# Antibody replacements against a ketosteroid isomerase-like protein

The surface this antibody Fv covers on a ketosteroid isomerase-like protein from Sphingomonadales spans a helix, several strands and nearby loops, mixing hydrophobic side chains with charged ones. All structures and outcomes here are computed predictions of interface quality, untested by experiment.

Target sequence: MRHAEDLAGINAALACYVDGVNQRDAALWASSWDEEAEWRLFDPEPVRGREAIVAAWTAAMADFPFVVMHATQGQVLVEGDEAQGRSYTSEVAETADGRHLRVWGCYVDRYRKRNGVWRFSSRTFSILKSEDHSS

Starting antibody: VH: QVQLVQSGAEVKKPGSSVKVSCKASGGSFSLYRFNWVRQAPGQGLEWMGGIFFLFDITNYAQKFQGRVTITADKSTSTAYMELSSLRSEDTAVYYCAREFYYGDAPIGGMDVWGQGTTVTVSS VL: QSVLTQPPSASGTPGQRVTISCSGSSSNSGLDGINWYQQLPGTAPKLLIYDNNKRPSGVPDRFSGSKSGTSASLAISGLQSEDEADYYCAALDIKNRKTVFGGGIKLTVL

Numbering is sequential along each chain, and antibody residues are marked heavy or light. Each variant is compared with the parent sequence, the best design so far.

## Heavy CDR3

Problem: Heavy Y102 lies against target F64, E91, L101 and V103 and hydrogen-bonds to E91. How does heavy Y102H fare?

Solution: It is far inferior by the score, and no reliable pose emerges. Histidine is probably too short and polar to supply both the packing and the hydrogen bond.

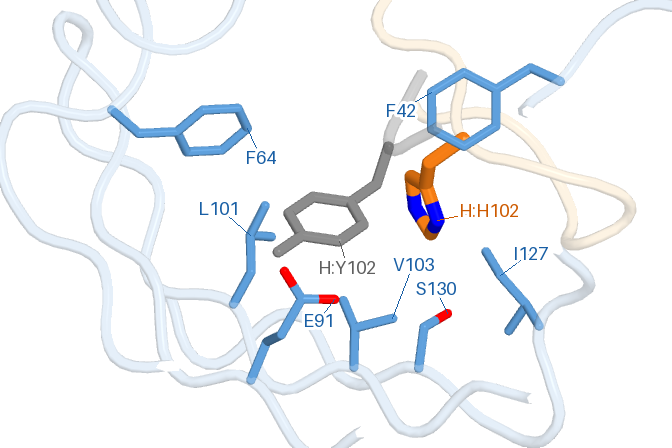
Heavy Y102H, with the old side chain gray, the new one orange, and target residues including F64, E91, L101 and V103 blue. Only one of the repeated predictions is pictured each time, with dashes for its possible hydrogen bonds; the text goes by what most predictions agree on, which may be fewer bonds.

Problem: Heavy Y101 rests on F42, in a target loop. What follows from heavy Y101T?

Solution: The replacement is predicted to be damaging. The antibody's placement becomes uncertain, perhaps because threonine cannot match the ring's reach.

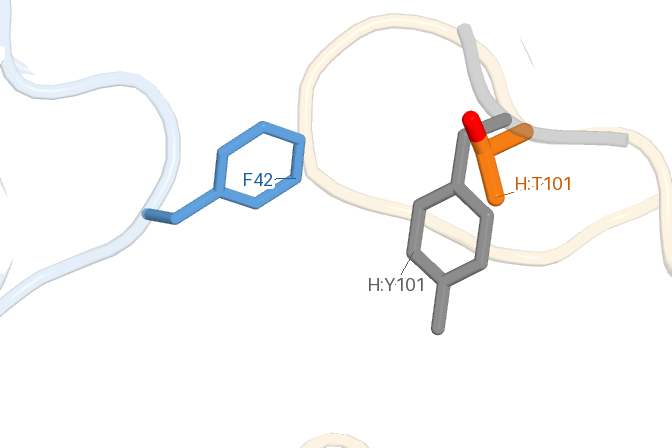
Heavy Y101T beside target F42.

Problem: What if heavy Y101R puts arginine in place of that same ring on target F42?

Solution: This variant is inferior by the score and also lacks a dependable pose. With both short and long polar residues losing ground, the ring itself may matter.

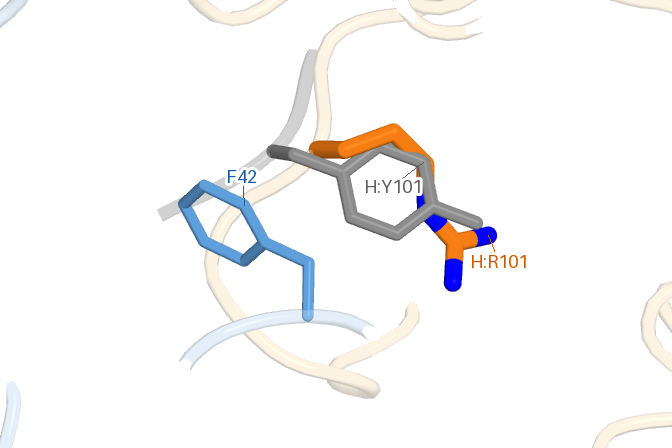
Heavy Y101R beside target F42.

Problem: Heavy R98 forms a salt bridge with target D97, near the like charge of target R99. What does heavy R98K do?

Solution: It is predicted to be damaging, so the starting antibody remains the parent sequence. The new contacts are uncertain, but since lysine keeps the charge, arginine's reach or hydrogen-bond geometry probably counts.

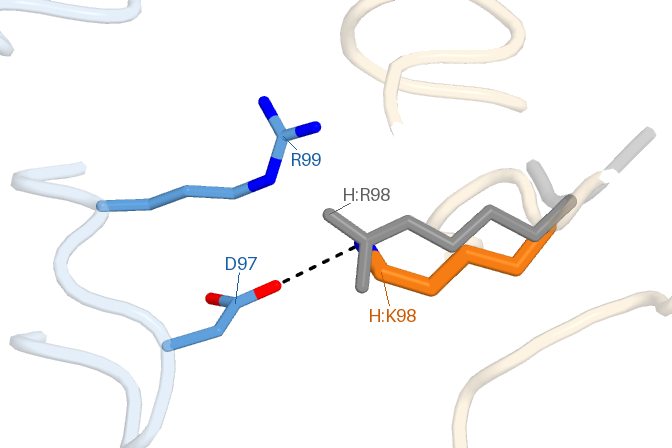
Heavy R98K with target D97 and R99.

Problem: Heavy D104 only grazes target L41, F42, F125 and S126. How does heavy D104N compare?

Solution: It is far superior by the score and becomes the parent sequence. Asparagine hydrogen-bonds to the backbone of target L41 and F125 and packs against both and F42, while light R97 loses its contact with target F42. The likely reason is that a neutral amide can donate hydrogen bonds and is easier to bury than a carboxylate.

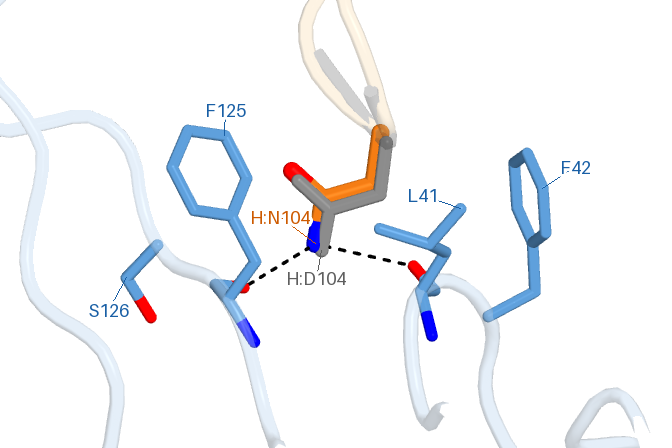
Heavy D104N among target L41, F42, F125 and S126.

Problem: Heavy I107 sits against S130, on a target strand. What is the effect of heavy I107W?

Solution: The prediction is that it is severely damaging. No trustworthy pose results, and the bulky indole may simply lack room.

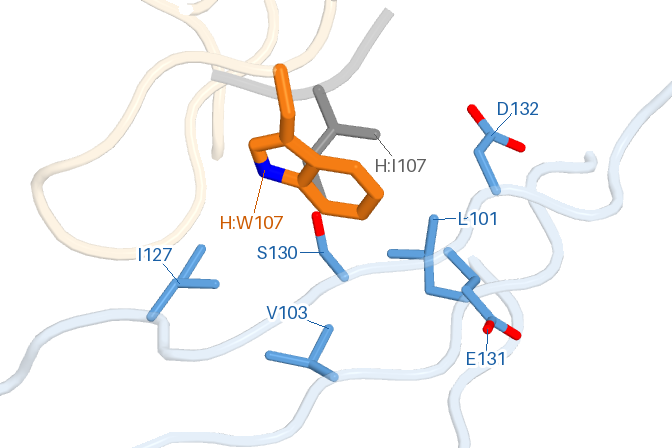
Heavy I107W near target I127, S130 and D132.

Problem: Heavy F100 covers target T95, R99 and L101. What happens with heavy F100E?

Solution: The variant is far inferior by the score, with no settled placement. Glutamate could in principle pair with target R99, but that apparently cannot make up for the ring's packing.

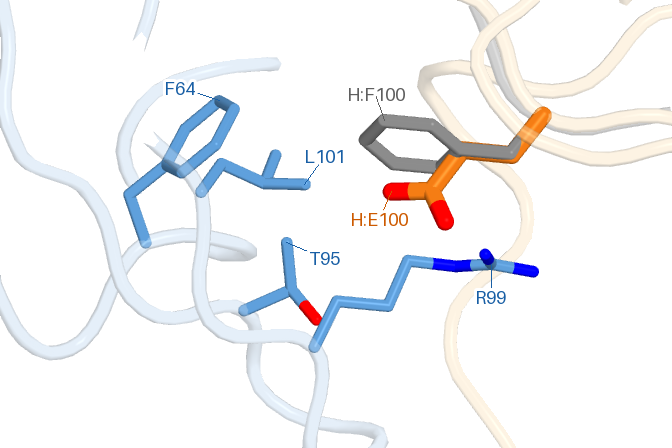
Heavy F100E, laid onto the parent's pose, with target F64, T95, R99 and L101.

## Light CDR3, heavy CDR1 and light CDR2

Problem: Light R97, in CDR3, now has no steady contact with the target. How does light R97H fare?

Solution: It is predicted to be advantageous and is carried forward. Histidine settles against target F42, where a compact ring plausibly fits better than a long, charged chain.

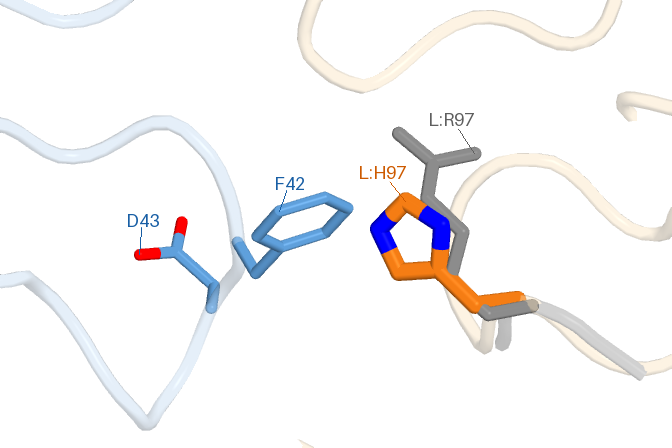
Light R97H with target F42 and D43.

Problem: Heavy S30, in CDR1, hydrogen-bonds to D63 on the target helix. What does heavy S30Y do?

Solution: By the score, it is inferior. Tyrosine leans on target D63 without the hydrogen bond, probably a poor exchange beside a carboxylate.

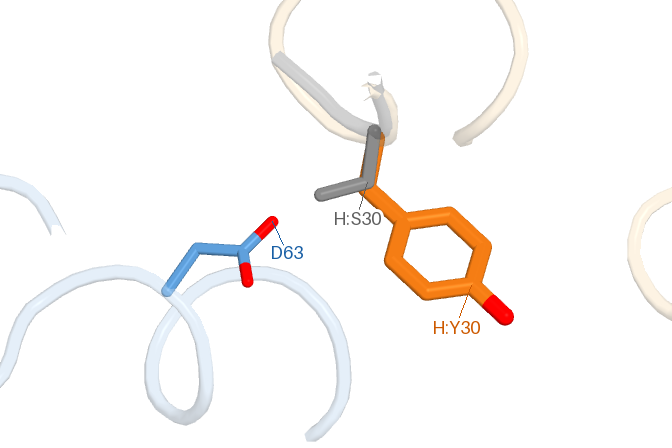
Heavy S30Y beside target D63.

Problem: Light H97 rests on target F42. How does light H97L compare?

Solution: It is predicted to be damaging, so histidine stays. Leucine still touches target F42, while heavy Y102 loses a contact with target A93. A flat ring may suit this spot, though the contacts alone do not explain the difference.

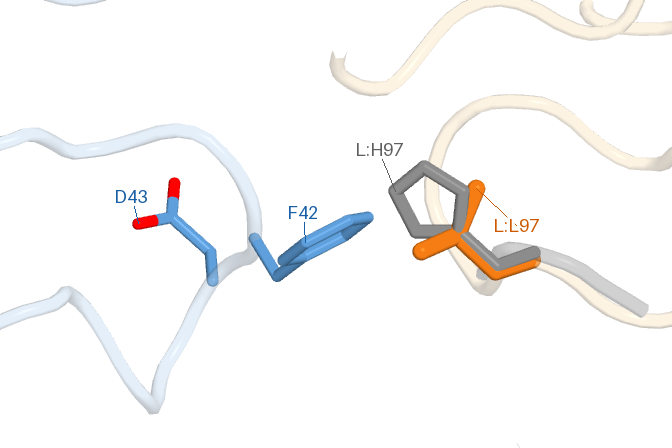
Light H97L with target F42 and D43.

Problem: Light S57, in CDR2, just brushes target S135. What follows from light S57T?

Solution: The replacement is predicted to be tolerated, and the parent sequence is unchanged. Threonine makes the same faint contact, so its extra methyl group seems to matter little.

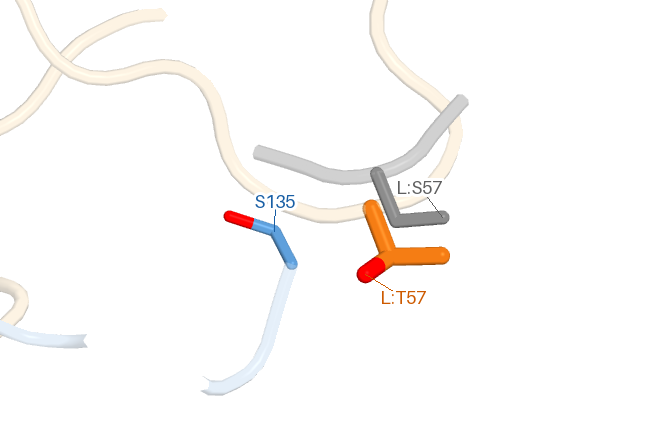
Light S57T near target S135.

## Heavy CDR3 along the target's strands and loops

Problem: Heavy F100 lies across target T95, R99 and L101. What is the effect of heavy F100Q?

Solution: It is predicted to be severely damaging, leaving no reliable pose. Because neutral glutamine suffers as glutamate does, loss of the hydrophobic ring is a likelier cause than charge.

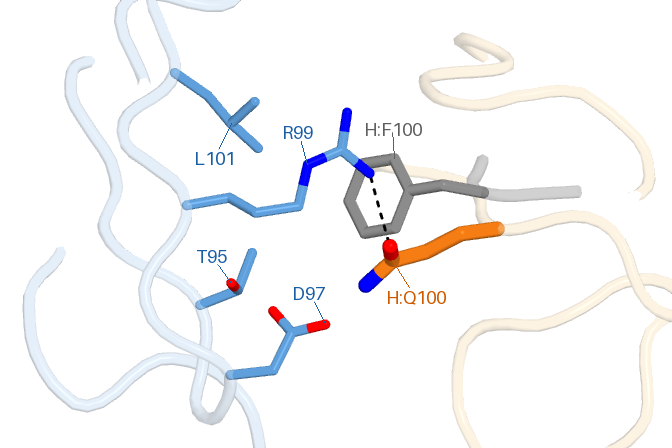
Heavy F100Q with target T95, D97, R99 and L101.

Problem: Heavy D111 forms a salt bridge with target R99. What happens with heavy D111W?

Solution: The variant is inferior by the score. Tryptophan finds no lasting target contact. Heavy R98 no longer sits close to target R99, but any relief of repulsion appears not to repay the lost salt bridge.

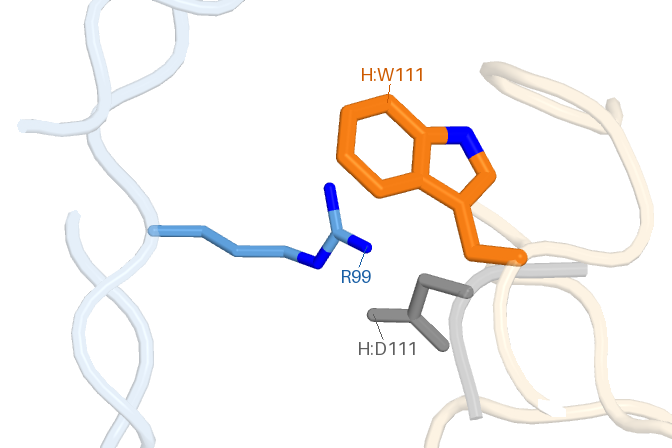
Heavy D111W beside target R99.

Problem: Heavy G103 scarcely reaches target L41 and F42. How does heavy G103L fare?

Solution: Superior by the score, it becomes the parent sequence. Leucine packs against target W39, L41 and F125, probably filling hydrophobic space that glycine leaves empty. Elsewhere, heavy S28 gains contact with target D97, and heavy Y102 loses its packing against target A93 and L101.

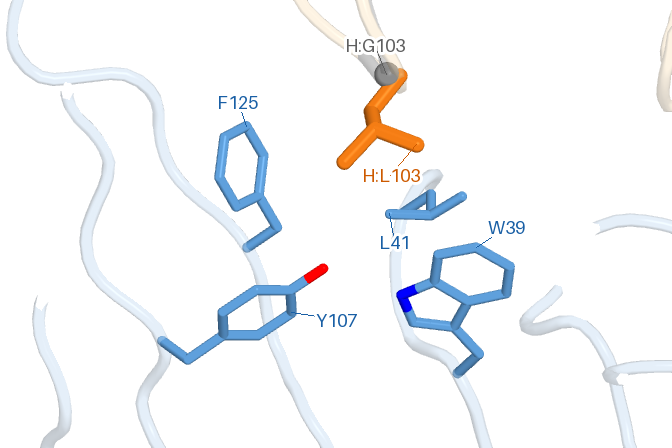
Heavy G103L among target W39, L41, Y107 and F125.

Problem: Heavy Y102 now touches target F64, E91 and V103, keeping its hydrogen bond to E91. What does heavy Y102V do?

Solution: It is far inferior by the score and cannot be placed with confidence. Together with the histidine variant, this suggests that neither a small polar ring nor a short hydrophobic group replaces tyrosine's reach and hydroxyl.

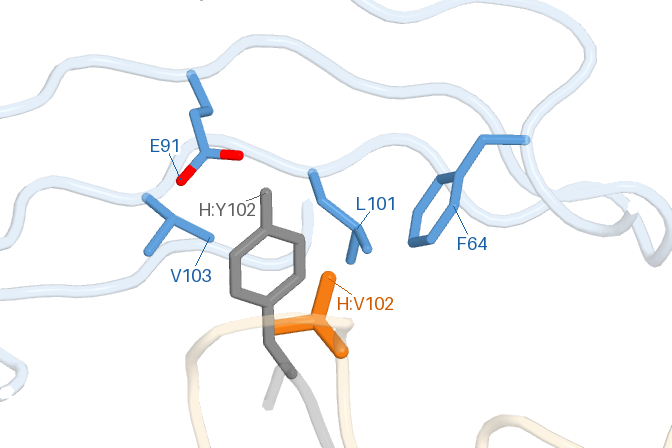
Heavy Y102V with target F64, E91, L101 and V103.

## The light framework and heavy CDR1

Problem: Light Y50, in the framework, makes glancing contact with target D132. How does light Y50H compare?

Solution: It is about level by the score and is not carried forward. Histidine has no steady target contact, suggesting that the original one contributes little.

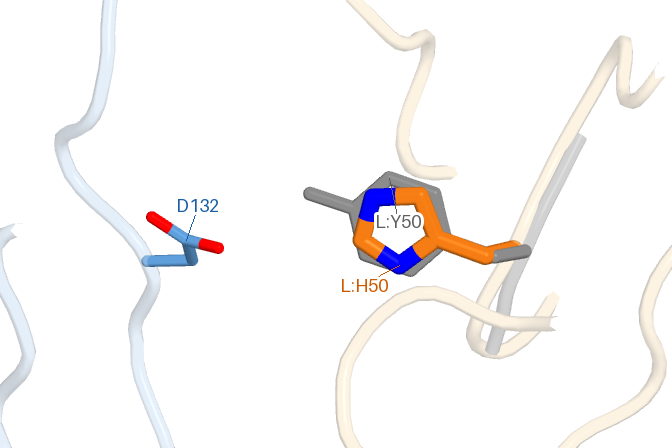
Light Y50H near target D132.

Problem: Heavy L31 nestles against target A60, D63, F64 and T95. What follows from heavy L31M?

Solution: Methionine is predicted to be tolerated, and leucine stays. Contacts with target A60, D63 and F64 persist, while that with T95 goes, as does heavy S28's with target D97. Either hydrophobic side chain seems adequate here.

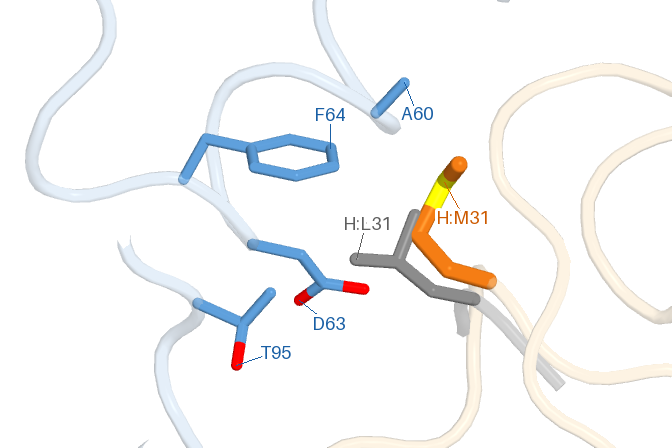
Heavy L31M with target A60, D63, F64 and T95.

## The whole interface

The best design combines heavy G103L, heavy D104N and light R97H, and is far superior to the start by the score, with a confidently predicted interface.

Final antibody: VH: QVQLVQSGAEVKKPGSSVKVSCKASGGSFSLYRFNWVRQAPGQGLEWMGGIFFLFDITNYAQKFQGRVTITADKSTSTAYMELSSLRSEDTAVYYCAREFYYLNAPIGGMDVWGQGTTVTVSS VL: QSVLTQPPSASGTPGQRVTISCSGSSSNSGLDGINWYQQLPGTAPKLLIYDNNKRPSGVPDRFSGSKSGTSASLAISGLQSEDEADYYCAALDIKNHKTVFGGGIKLTVL

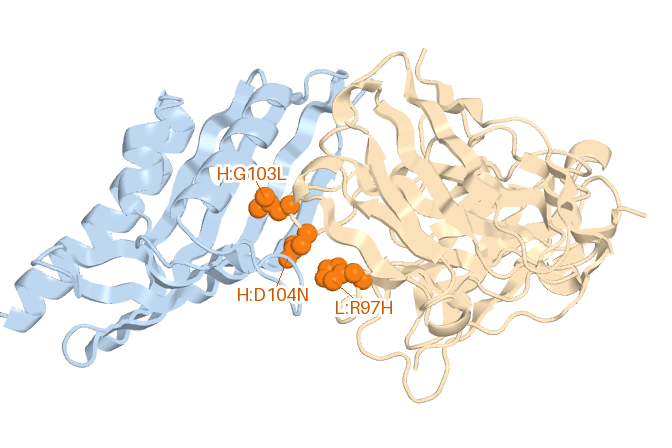
The final complex, with the target pale blue, the antibody pale orange and side chains that differ from the start as orange spheres.

The predictions favor an interface carried by heavy CDR3. They prefer heavy F100's ring over target T95, R99 and L101, and heavy Y102 reaching target E91. Around target L41 and F125, they favor hydrophobic leucine at heavy 103 and a neutral, backbone-bonding amide at heavy 104. Heavy R98 and D111 supply the charges that pair with target D97 and R99.

Outside that loop, the predictions favor histidine at light 97 against target F42, a small hydrogen-bond donor at heavy 30, and either leucine or methionine at heavy 31. Heavy F52, F55 and I57 also surround target F42, and heavy Y32 hydrogen-bonds to target D97 and R99, though no variant tests them.

The predictions argue against removing the rings at heavy 100 and 102, putting a negative charge at heavy 104, and adding bulky aromatics at heavy 30, 107 or 111. They also prefer tyrosine at heavy 101, although it is tested only in the starting antibody and is not among the final contacts. The replacements at light 50 and 57 make little difference.